A tryptophan sits among acidic, basic and nonpolar side chains on a largely helical surface of the target, a NIF system FeS cluster assembly NifU C-terminal domain-containing protein from Armatimonadota. A nanobody (VHH) directed at this surface was mutated, and each variant was compared with the best design so far, termed the baseline. All structures and binding effects were computed estimates, and only experiment could confirm them.

The target sequence was: MLDEVRDAMVEVQAYARSHGGRIELIGVDEKGNVSVRFRGTCRGCPLSEITLRNGIEQRLREWVPGVRSVIRRD

The starting nanobody, the first baseline, was: QVQLVQSGGGLVQAGGSLRLSCAASVRHFEDYVMGWYRQAPGKQRELVADIRLFGKTRYADSGKGRFTISRDNAKNTVYLQMNRLKPEDTAVYYCHASDFFNPDDEAWGQGTQVTVSS

Here is the predicted structure of the unmutated complex.
């Protein structure tokens, strides 16, 4: 699961960098909960941090079997 | 608002090929997941293929090996090349776009009939 999540997160991380921010993958637990950290400012990004987390969660669940949720860590 | 205009489709004999096109009116096309869905009479709309921001693709089993999705970000256009068509491929084909990080920001094309005769 971690390798599949890491692979899917490549696009997430590239998007964040193109908008002046960073989204760091912290890890995935055995229940499929993915922990991420938002870093930097997303200048020019039209989306709130809540919308980004929810969108990442929906996309990861769509693309990676077994992903349950995405949890923001500070 | 995202607007999607489809072209292509029509009637073709089994074993033939068609190429579907879908042009999007958006500022940041590269941020969208583009896809093709189809709906046969009496059935639910189903995924055929989608293509992500950097070219990763996903195909439904029904068309895997016969269908190829591609995108041209310079033209804001997504394509579906359909080869070795079967009567079972007869359906209305819909282009779909959704923002990668905000999937609720989505749009559908008008639909294109594909009819495959035996």
């Amino acid at each position: 699961m971690l390798d599949e999540v890491r692979d899917a997160m490549v696009e997430v991380q590239a998007y964040a960098r193109s908008h002046g921010g960073r989204i760091e993958l912290i890890g995935v637990d055995e229940k499929g909960n993915v922990s991420v950290r938002f870093r930097g400012t997303c200048r020019g990004c039209p989306l709130s941090e809540i919308t980004l987390r929810n969108g990442i969660e929906q996309r990861l669940r769509e693309w990676v079997p077994g992903v349950r949720s995405v949890i923001r860590r500070d | 608002q995202v607007q999607l205009v489809q072209s292509g489709g029509g009637l073709v004999q089994a074993g033939g090929s068609l190429r579907l096109s879908c042009a999007a009116s958006v500022r940041h096309f590269e941020d969208y997941v583009m896809g093709w869905y189809r709906q046969a009479p009496g059935k639910q709309r189903e995924l055929v293929a989608d293509i992500r921001l950097f070219g990763k693709t996903r195909y439904a089993d029904s068309g895997k090996g016969r269908f190829t999705i591609s995108r041209d970000n310079a033209k804001n256009t997504v394509y579906l090349q359909m080869n070795r068509l079967k009567p079972e491929d007869t359906a209305v084909y819909y282009c779909h776009a959704s923002d990668f990080f905000n999937p609720d920001d989505e749009a559908w094309g008008q639909g294109t009939q594909v009819t495959v005769s035996s």

Numbering runs sequentially along each chain and follows no antibody scheme.

The first variant carried isoleucine in place of Asp99 and leucine in place of Asn102, both in CDR3. The aspartate's backbone had hydrogen-bonded to target Arg59, while the asparagine rested against target Leu47. With these mutations in place, predicted binding fell. No reliable arrangement of the complex emerged, and neither mutation could be blamed individually.

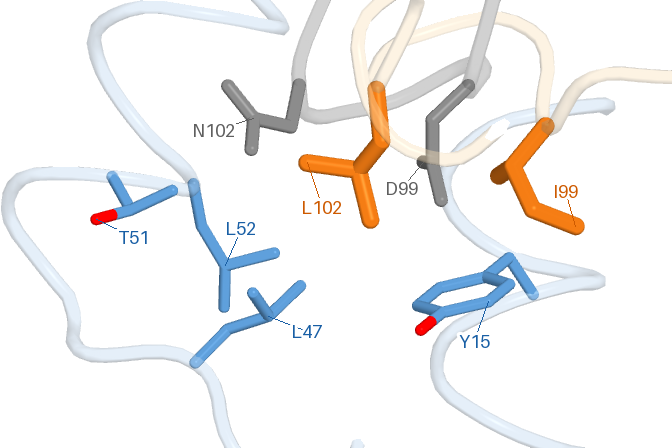
Isoleucine at 99 and leucine at 102 near target Tyr15, Leu47, Thr51 and Leu52, with old side chains gray, new ones orange and target residues blue. Dashes in these pictures mark polar contacts in a single prediction; the text follows the consensus of the predictions, so the two can differ.

Aspartate was then tried in place of CDR3 Ser98, a hydrogen-bonding partner of target Arg59. With it introduced, the computed affinity dropped. The binder could not be placed with confidence. Although a carboxylate can pair with arginine, this position may have lacked the room or solvation it needed.

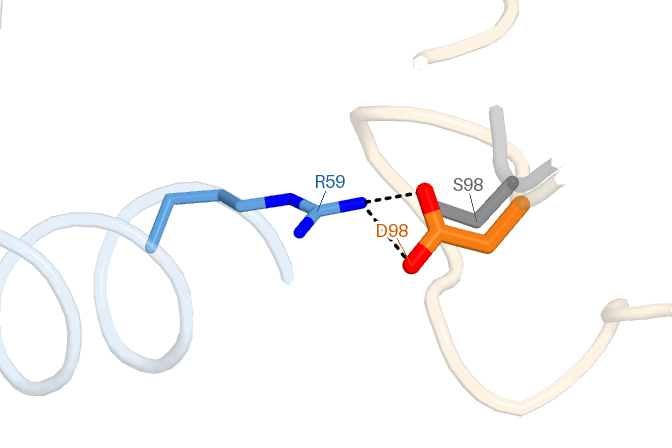
Aspartate in place of Ser98, with target Arg59.

Tryptophan in place of Phe100 altered a CDR3 residue that lay against target Glu11, Val12 and Trp63 and bonded to Arg59 through its backbone. The mutation impaired modelled binding. No dependable complex was obtained, possibly because the indole was too large for the space.

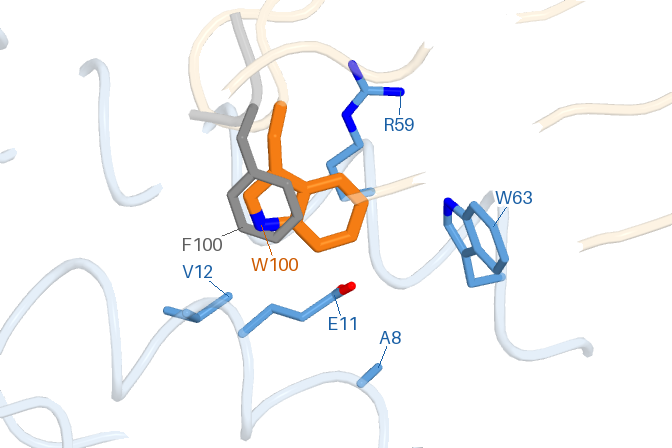
Tryptophan in place of Phe100, with target Ala8, Glu11, Val12, Arg59 and Trp63.

In CDR2, tryptophan was put in place of Phe54, which covered target Glu11 and Ala14. When it was applied, predicted binding went down. The binder's position was again uncertain, so crowding against the target helix remained only a plausible explanation.

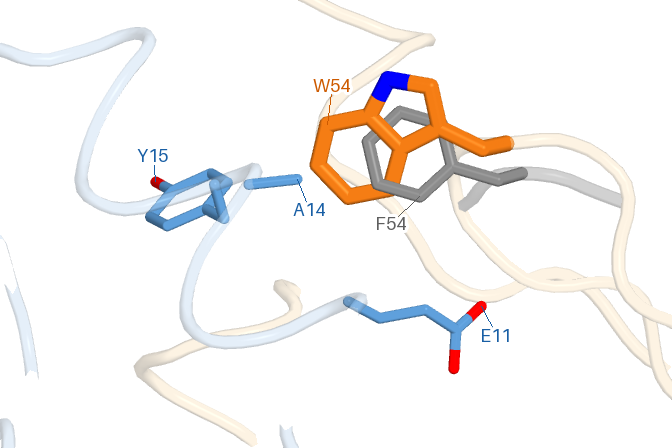
Tryptophan in place of Phe54, with target Glu11, Ala14 and Tyr15.

Another variant combined glycine in place of CDR2 Leu53, whose backbone bonded to target Glu11, with glutamate in place of CDR3 Asp104, which grazed target Gln58. In silico, the pair left affinity about unchanged and was not retained. The glycine backbone bonded to target Tyr15, and the glutamate found no lasting partner. Binder Asp31 gained a hydrogen bond to target His19, and binder Phe54 and Phe100 reached Tyr15, but CDR3 lost contacts with target Val12 and Leu47. Gains and losses may have cancelled.

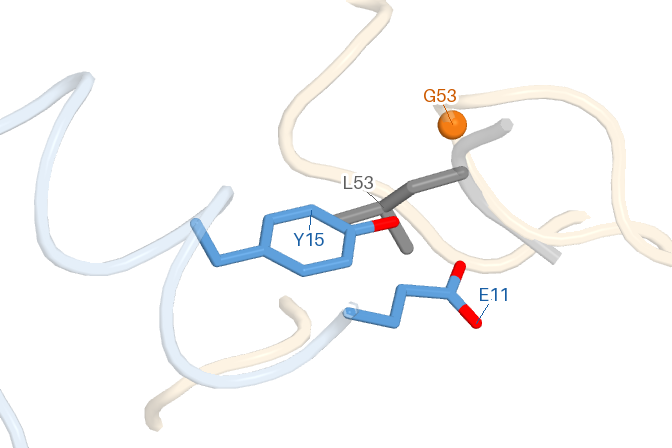
Glycine in place of Leu53, with target Glu11 and Tyr15.

Threonine in place of Arg52 was paired with leucine in place of Lys56, both in CDR2. The arginine had lain against target Glu11 and Trp63 and formed a salt bridge with the former; the lysine had bridged to target Asp7. With both mutations present, computed binding weakened. No trustworthy placement resulted. Removing positive charges opposite an acidic helix was a likely cause, although their separate contributions were unresolved.

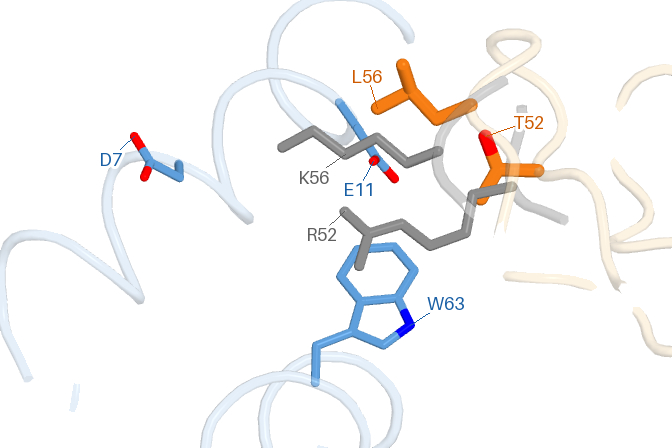
Threonine at 52 and leucine at 56, with target Asp7, Glu11 and Trp63.

Valine was tested in place of Asp31, a CDR1 residue resting on target Tyr15. With valine introduced, the predicted affinity fell. The complex was too uncertain to interpret, though a branched, nonpolar group may have been ill suited to this edge of the interface.

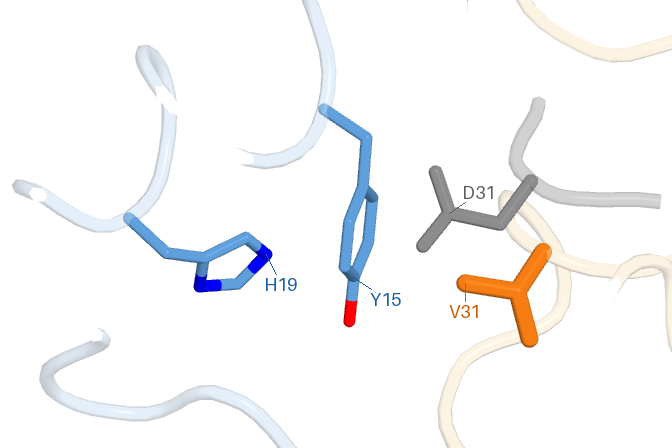
Valine in place of Asp31, with target Tyr15 and His19.

Leucine in place of Phe101 changed the CDR3 side chain that occupied a hydrophobic patch formed by target Val12, Tyr15, Leu52 and Ile56. This mutation greatly improved modelled binding, and the variant became the baseline. Leucine kept all these partners, while binder Asp99 gained packing and a hydrogen bond with Tyr15, and binder Phe54 reached target Val10. The smaller, more flexible side chain probably fitted the patch better and let its neighbors settle closer.

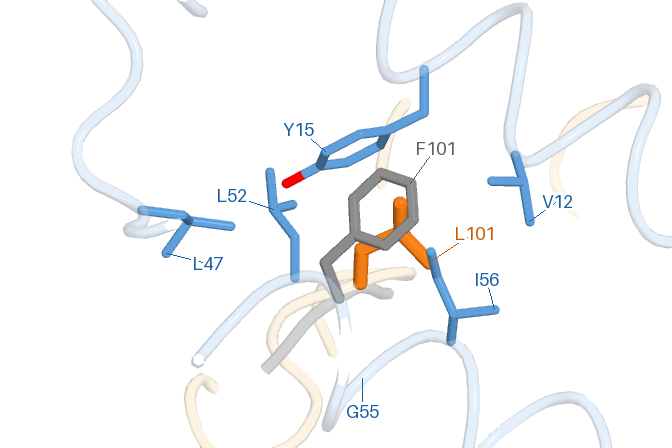
Leucine in place of Phe101, with target Val12, Tyr15, Leu47, Leu52, Gly55 and Ile56.

On this background, tyrosine was placed at the position of Ser98, the serine bonded to target Arg59. When it was applied, predicted binding went down sharply. The ring lay against Arg59 without the hydrogen bond, and the backbone bond from binder Asp99 to that arginine also disappeared. Binder Arg58 lost its salt bridge to target Glu62, and binder Asp50 moved away from the same glutamate. The added bulk appeared to pry this side of the interface open.

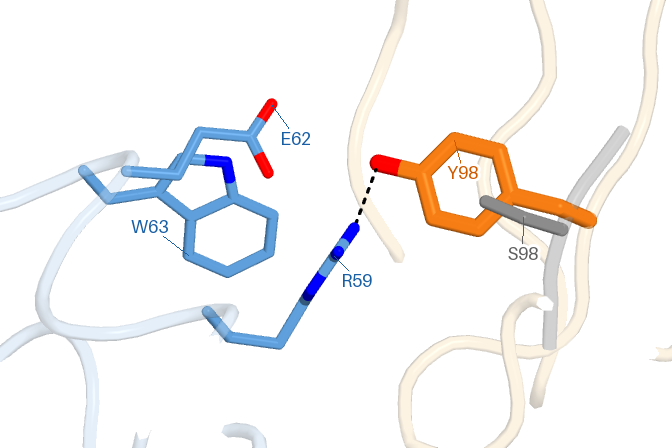
Tyrosine in place of Ser98, with target Arg59, Glu62 and Trp63.

Tyrosine was also tried in place of Asp99, which now packed and hydrogen-bonded with target Tyr15 and held Arg59 through its backbone. In silico, this raised affinity, and the mutation joined Leu101 in the baseline. Tyrosine preserved those interactions and extended to Pro46 and Leu47 in a target loop. That added nonpolar contact seemingly outweighed the loss of binder Leu53's backbone bond to target Glu11 and of binder Phe54's contact with target Val10.

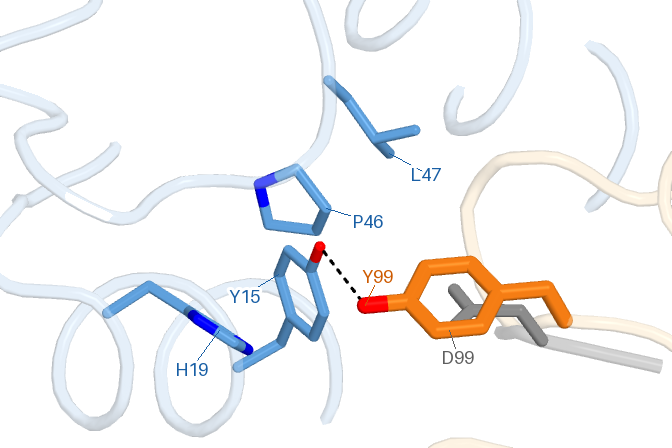
Tyrosine in place of Asp99, with target Tyr15, His19, Pro46 and Leu47.

Isoleucine was next introduced in place of both Leu53, by now only brushing target Glu11, and Phe100, which spanned target Glu11, Val12, Tyr15, Arg59 and Trp63. With the pair in place, computed binding declined. Ile53 packed on Glu11, and new backbone bonds formed to Glu11 and Arg59. Ile100 kept its backbone bond but packed only against Tyr15 and Trp63. The loss of the ring's broad coverage was the likelier cause, though it was not tested alone.

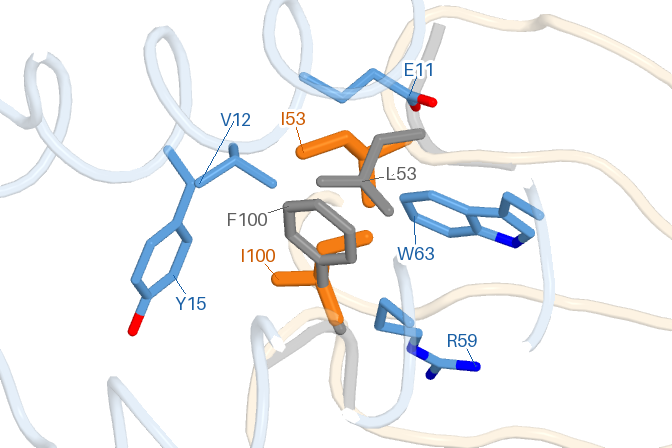
Isoleucine at 53 and 100, with target Glu11, Val12, Tyr15, Arg59 and Trp63.

Leucine was then tested in place of Phe54, still seated on target Glu11 and Ala14. With it introduced, the predicted affinity held steady, and the baseline was unchanged. Leucine made the same contacts, and binder Leu53 recovered its backbone bond to Glu11, suggesting that aromaticity was dispensable here.

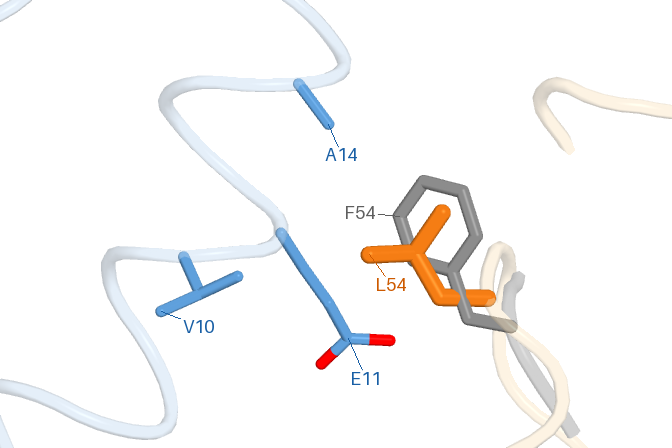
Leucine in place of Phe54, with target Val10, Glu11 and Ala14.

Threonine in place of CDR1 His28, which had no persistent target contact, was combined with isoleucine in place of Leu53, at the fringe of target Glu11. The combination did not appreciably move modelled binding and was set aside. Thr28 remained unengaged, and Ile53 leaned on target Tyr15, apparently to little effect.

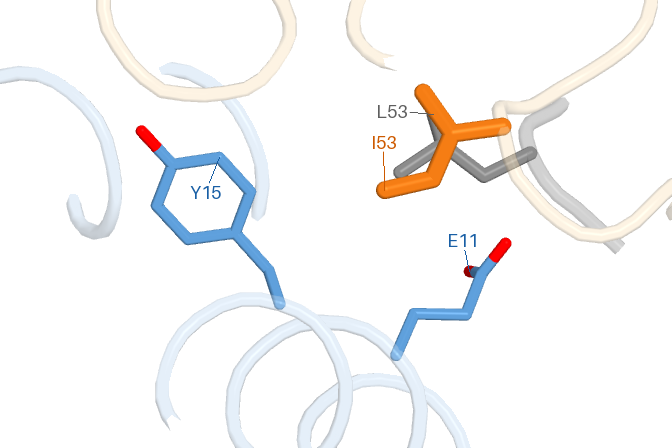
Isoleucine in place of Leu53, with target Glu11 and Tyr15.

A further variant had serine in place of Asp31 and lysine in place of CDR2 Arg58. In the baseline, the aspartate packed on target Tyr15 and hydrogen-bonded to His19, while the arginine bridged to target Glu62. When these mutations were applied, predicted binding went down. Serine scarcely reached Tyr15, and lysine had no stable partner despite keeping the charge. Both shorter side chains lost polar interactions, so either could have been responsible.

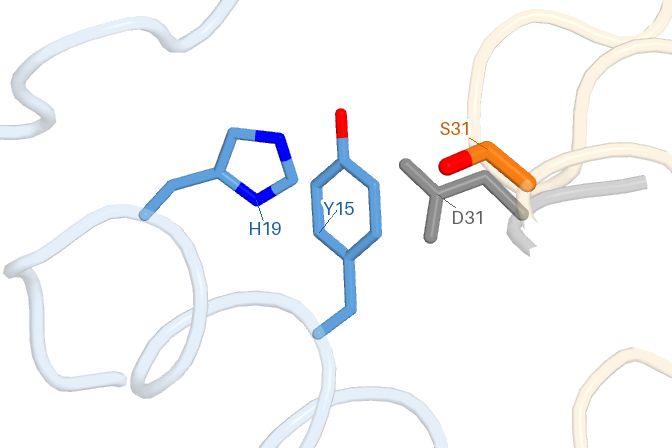
Serine in place of Asp31, with target Tyr15 and His19.

Glycine in place of Arg52 removed the side chain that paired with target Glu11 and lay against Trp63. In silico, this lowered affinity severely. Glycine made only glancing contact with Glu11, and binder Phe100 lost its packing on target Arg59. The arginine thus seemed to supply both charge complementarity and support for the surrounding interface.

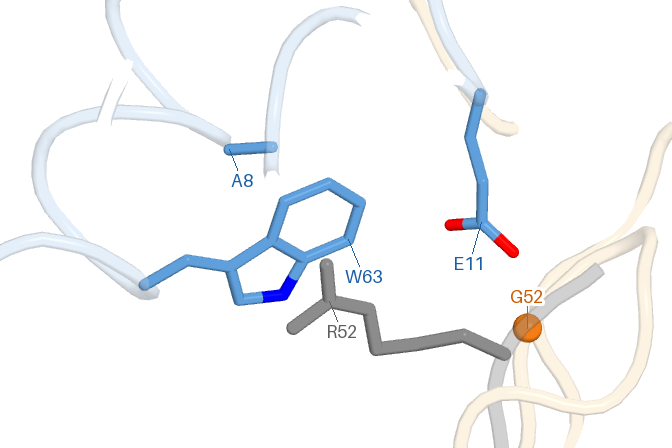
Glycine in place of Arg52, with target Ala8, Glu11 and Trp63.

Isoleucine in place of Leu53 was then combined with leucine in place of Phe54, changing the residue that skimmed target Glu11 and its neighbor on Glu11 and Ala14. With both in place, predicted binding rose, and the variant became the baseline. Ile53 packed against Glu11, while Leu54 retained the ring's partners. Neither mutation had brought a gain in earlier variants, so the two may have fitted the helix better together, although the modest contact change did not fully explain the result.

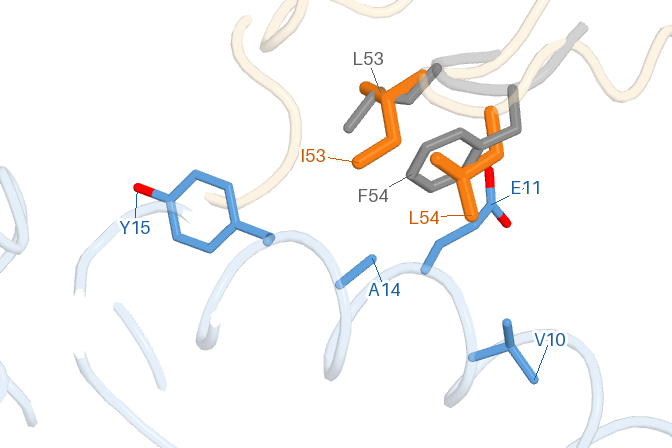
Isoleucine at 53 and leucine at 54, with target Val10, Glu11, Ala14 and Tyr15.

Histidine was tried in place of Arg52, which still formed its salt bridge with target Glu11 and packed on Trp63. With histidine introduced, the computed affinity fell. It packed and hydrogen-bonded with both residues, and binder Ile53 and Leu54 gained backbone bonds to Glu11. However, the salt bridge was gone, and binder Val33 and Phe100 lost contact with Trp63. Hydrogen bonds from a shorter, largely neutral side chain apparently could not compensate.

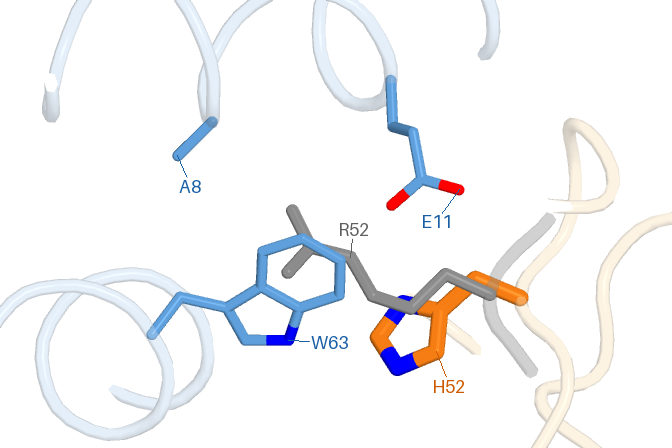
Histidine in place of Arg52, with target Ala8, Glu11 and Trp63.

The best design overall therefore carried Ile53, Leu54, Tyr99 and Leu101. It was predicted to bind far better than the starting nanobody, through a confidently modelled interface.

Its sequence was: QVQLVQSGGGLVQAGGSLRLSCAASVRHFEDYVMGWYRQAPGKQRELVADIRILGKTRYADSGKGRFTISRDNAKNTVYLQMNRLKPEDTAVYYCHASYFLNPDDEAWGQGTQVTVSS

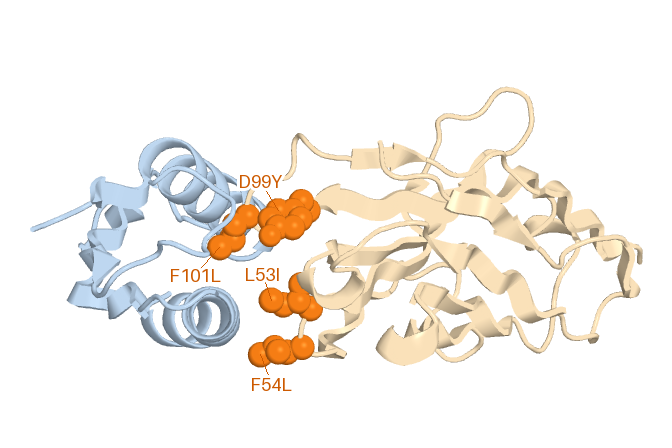
The final complex, with the target pale blue, the binder pale orange and side chains that differ from the start as orange spheres.

Taken together, the predictions favored a CDR3 closely fitted to the target's nonpolar surface. They preferred leucine at binder position 101 against target Val12, Tyr15, Leu52 and Ile56, tyrosine at 99 reaching from Tyr15 to the target's Pro46 and Leu47, and phenylalanine at 100 spanning Val12, Arg59 and Trp63. Binder position 98 suited a small, neutral hydrogen-bonding group, serine, beside target Arg59. In CDR2, the models favored arginine at 52 against target Glu11 and Trp63, with isoleucine and leucine together at 53 and 54. Less directly, they supported keeping binder Arg58 opposite target Glu62 and binder Asp31 beside target Tyr15 and His19. The changes to avoid, by these predictions, were tryptophan at 54 or 100, bulk or negative charge at 98, and loss of the long, charged side chain at 52.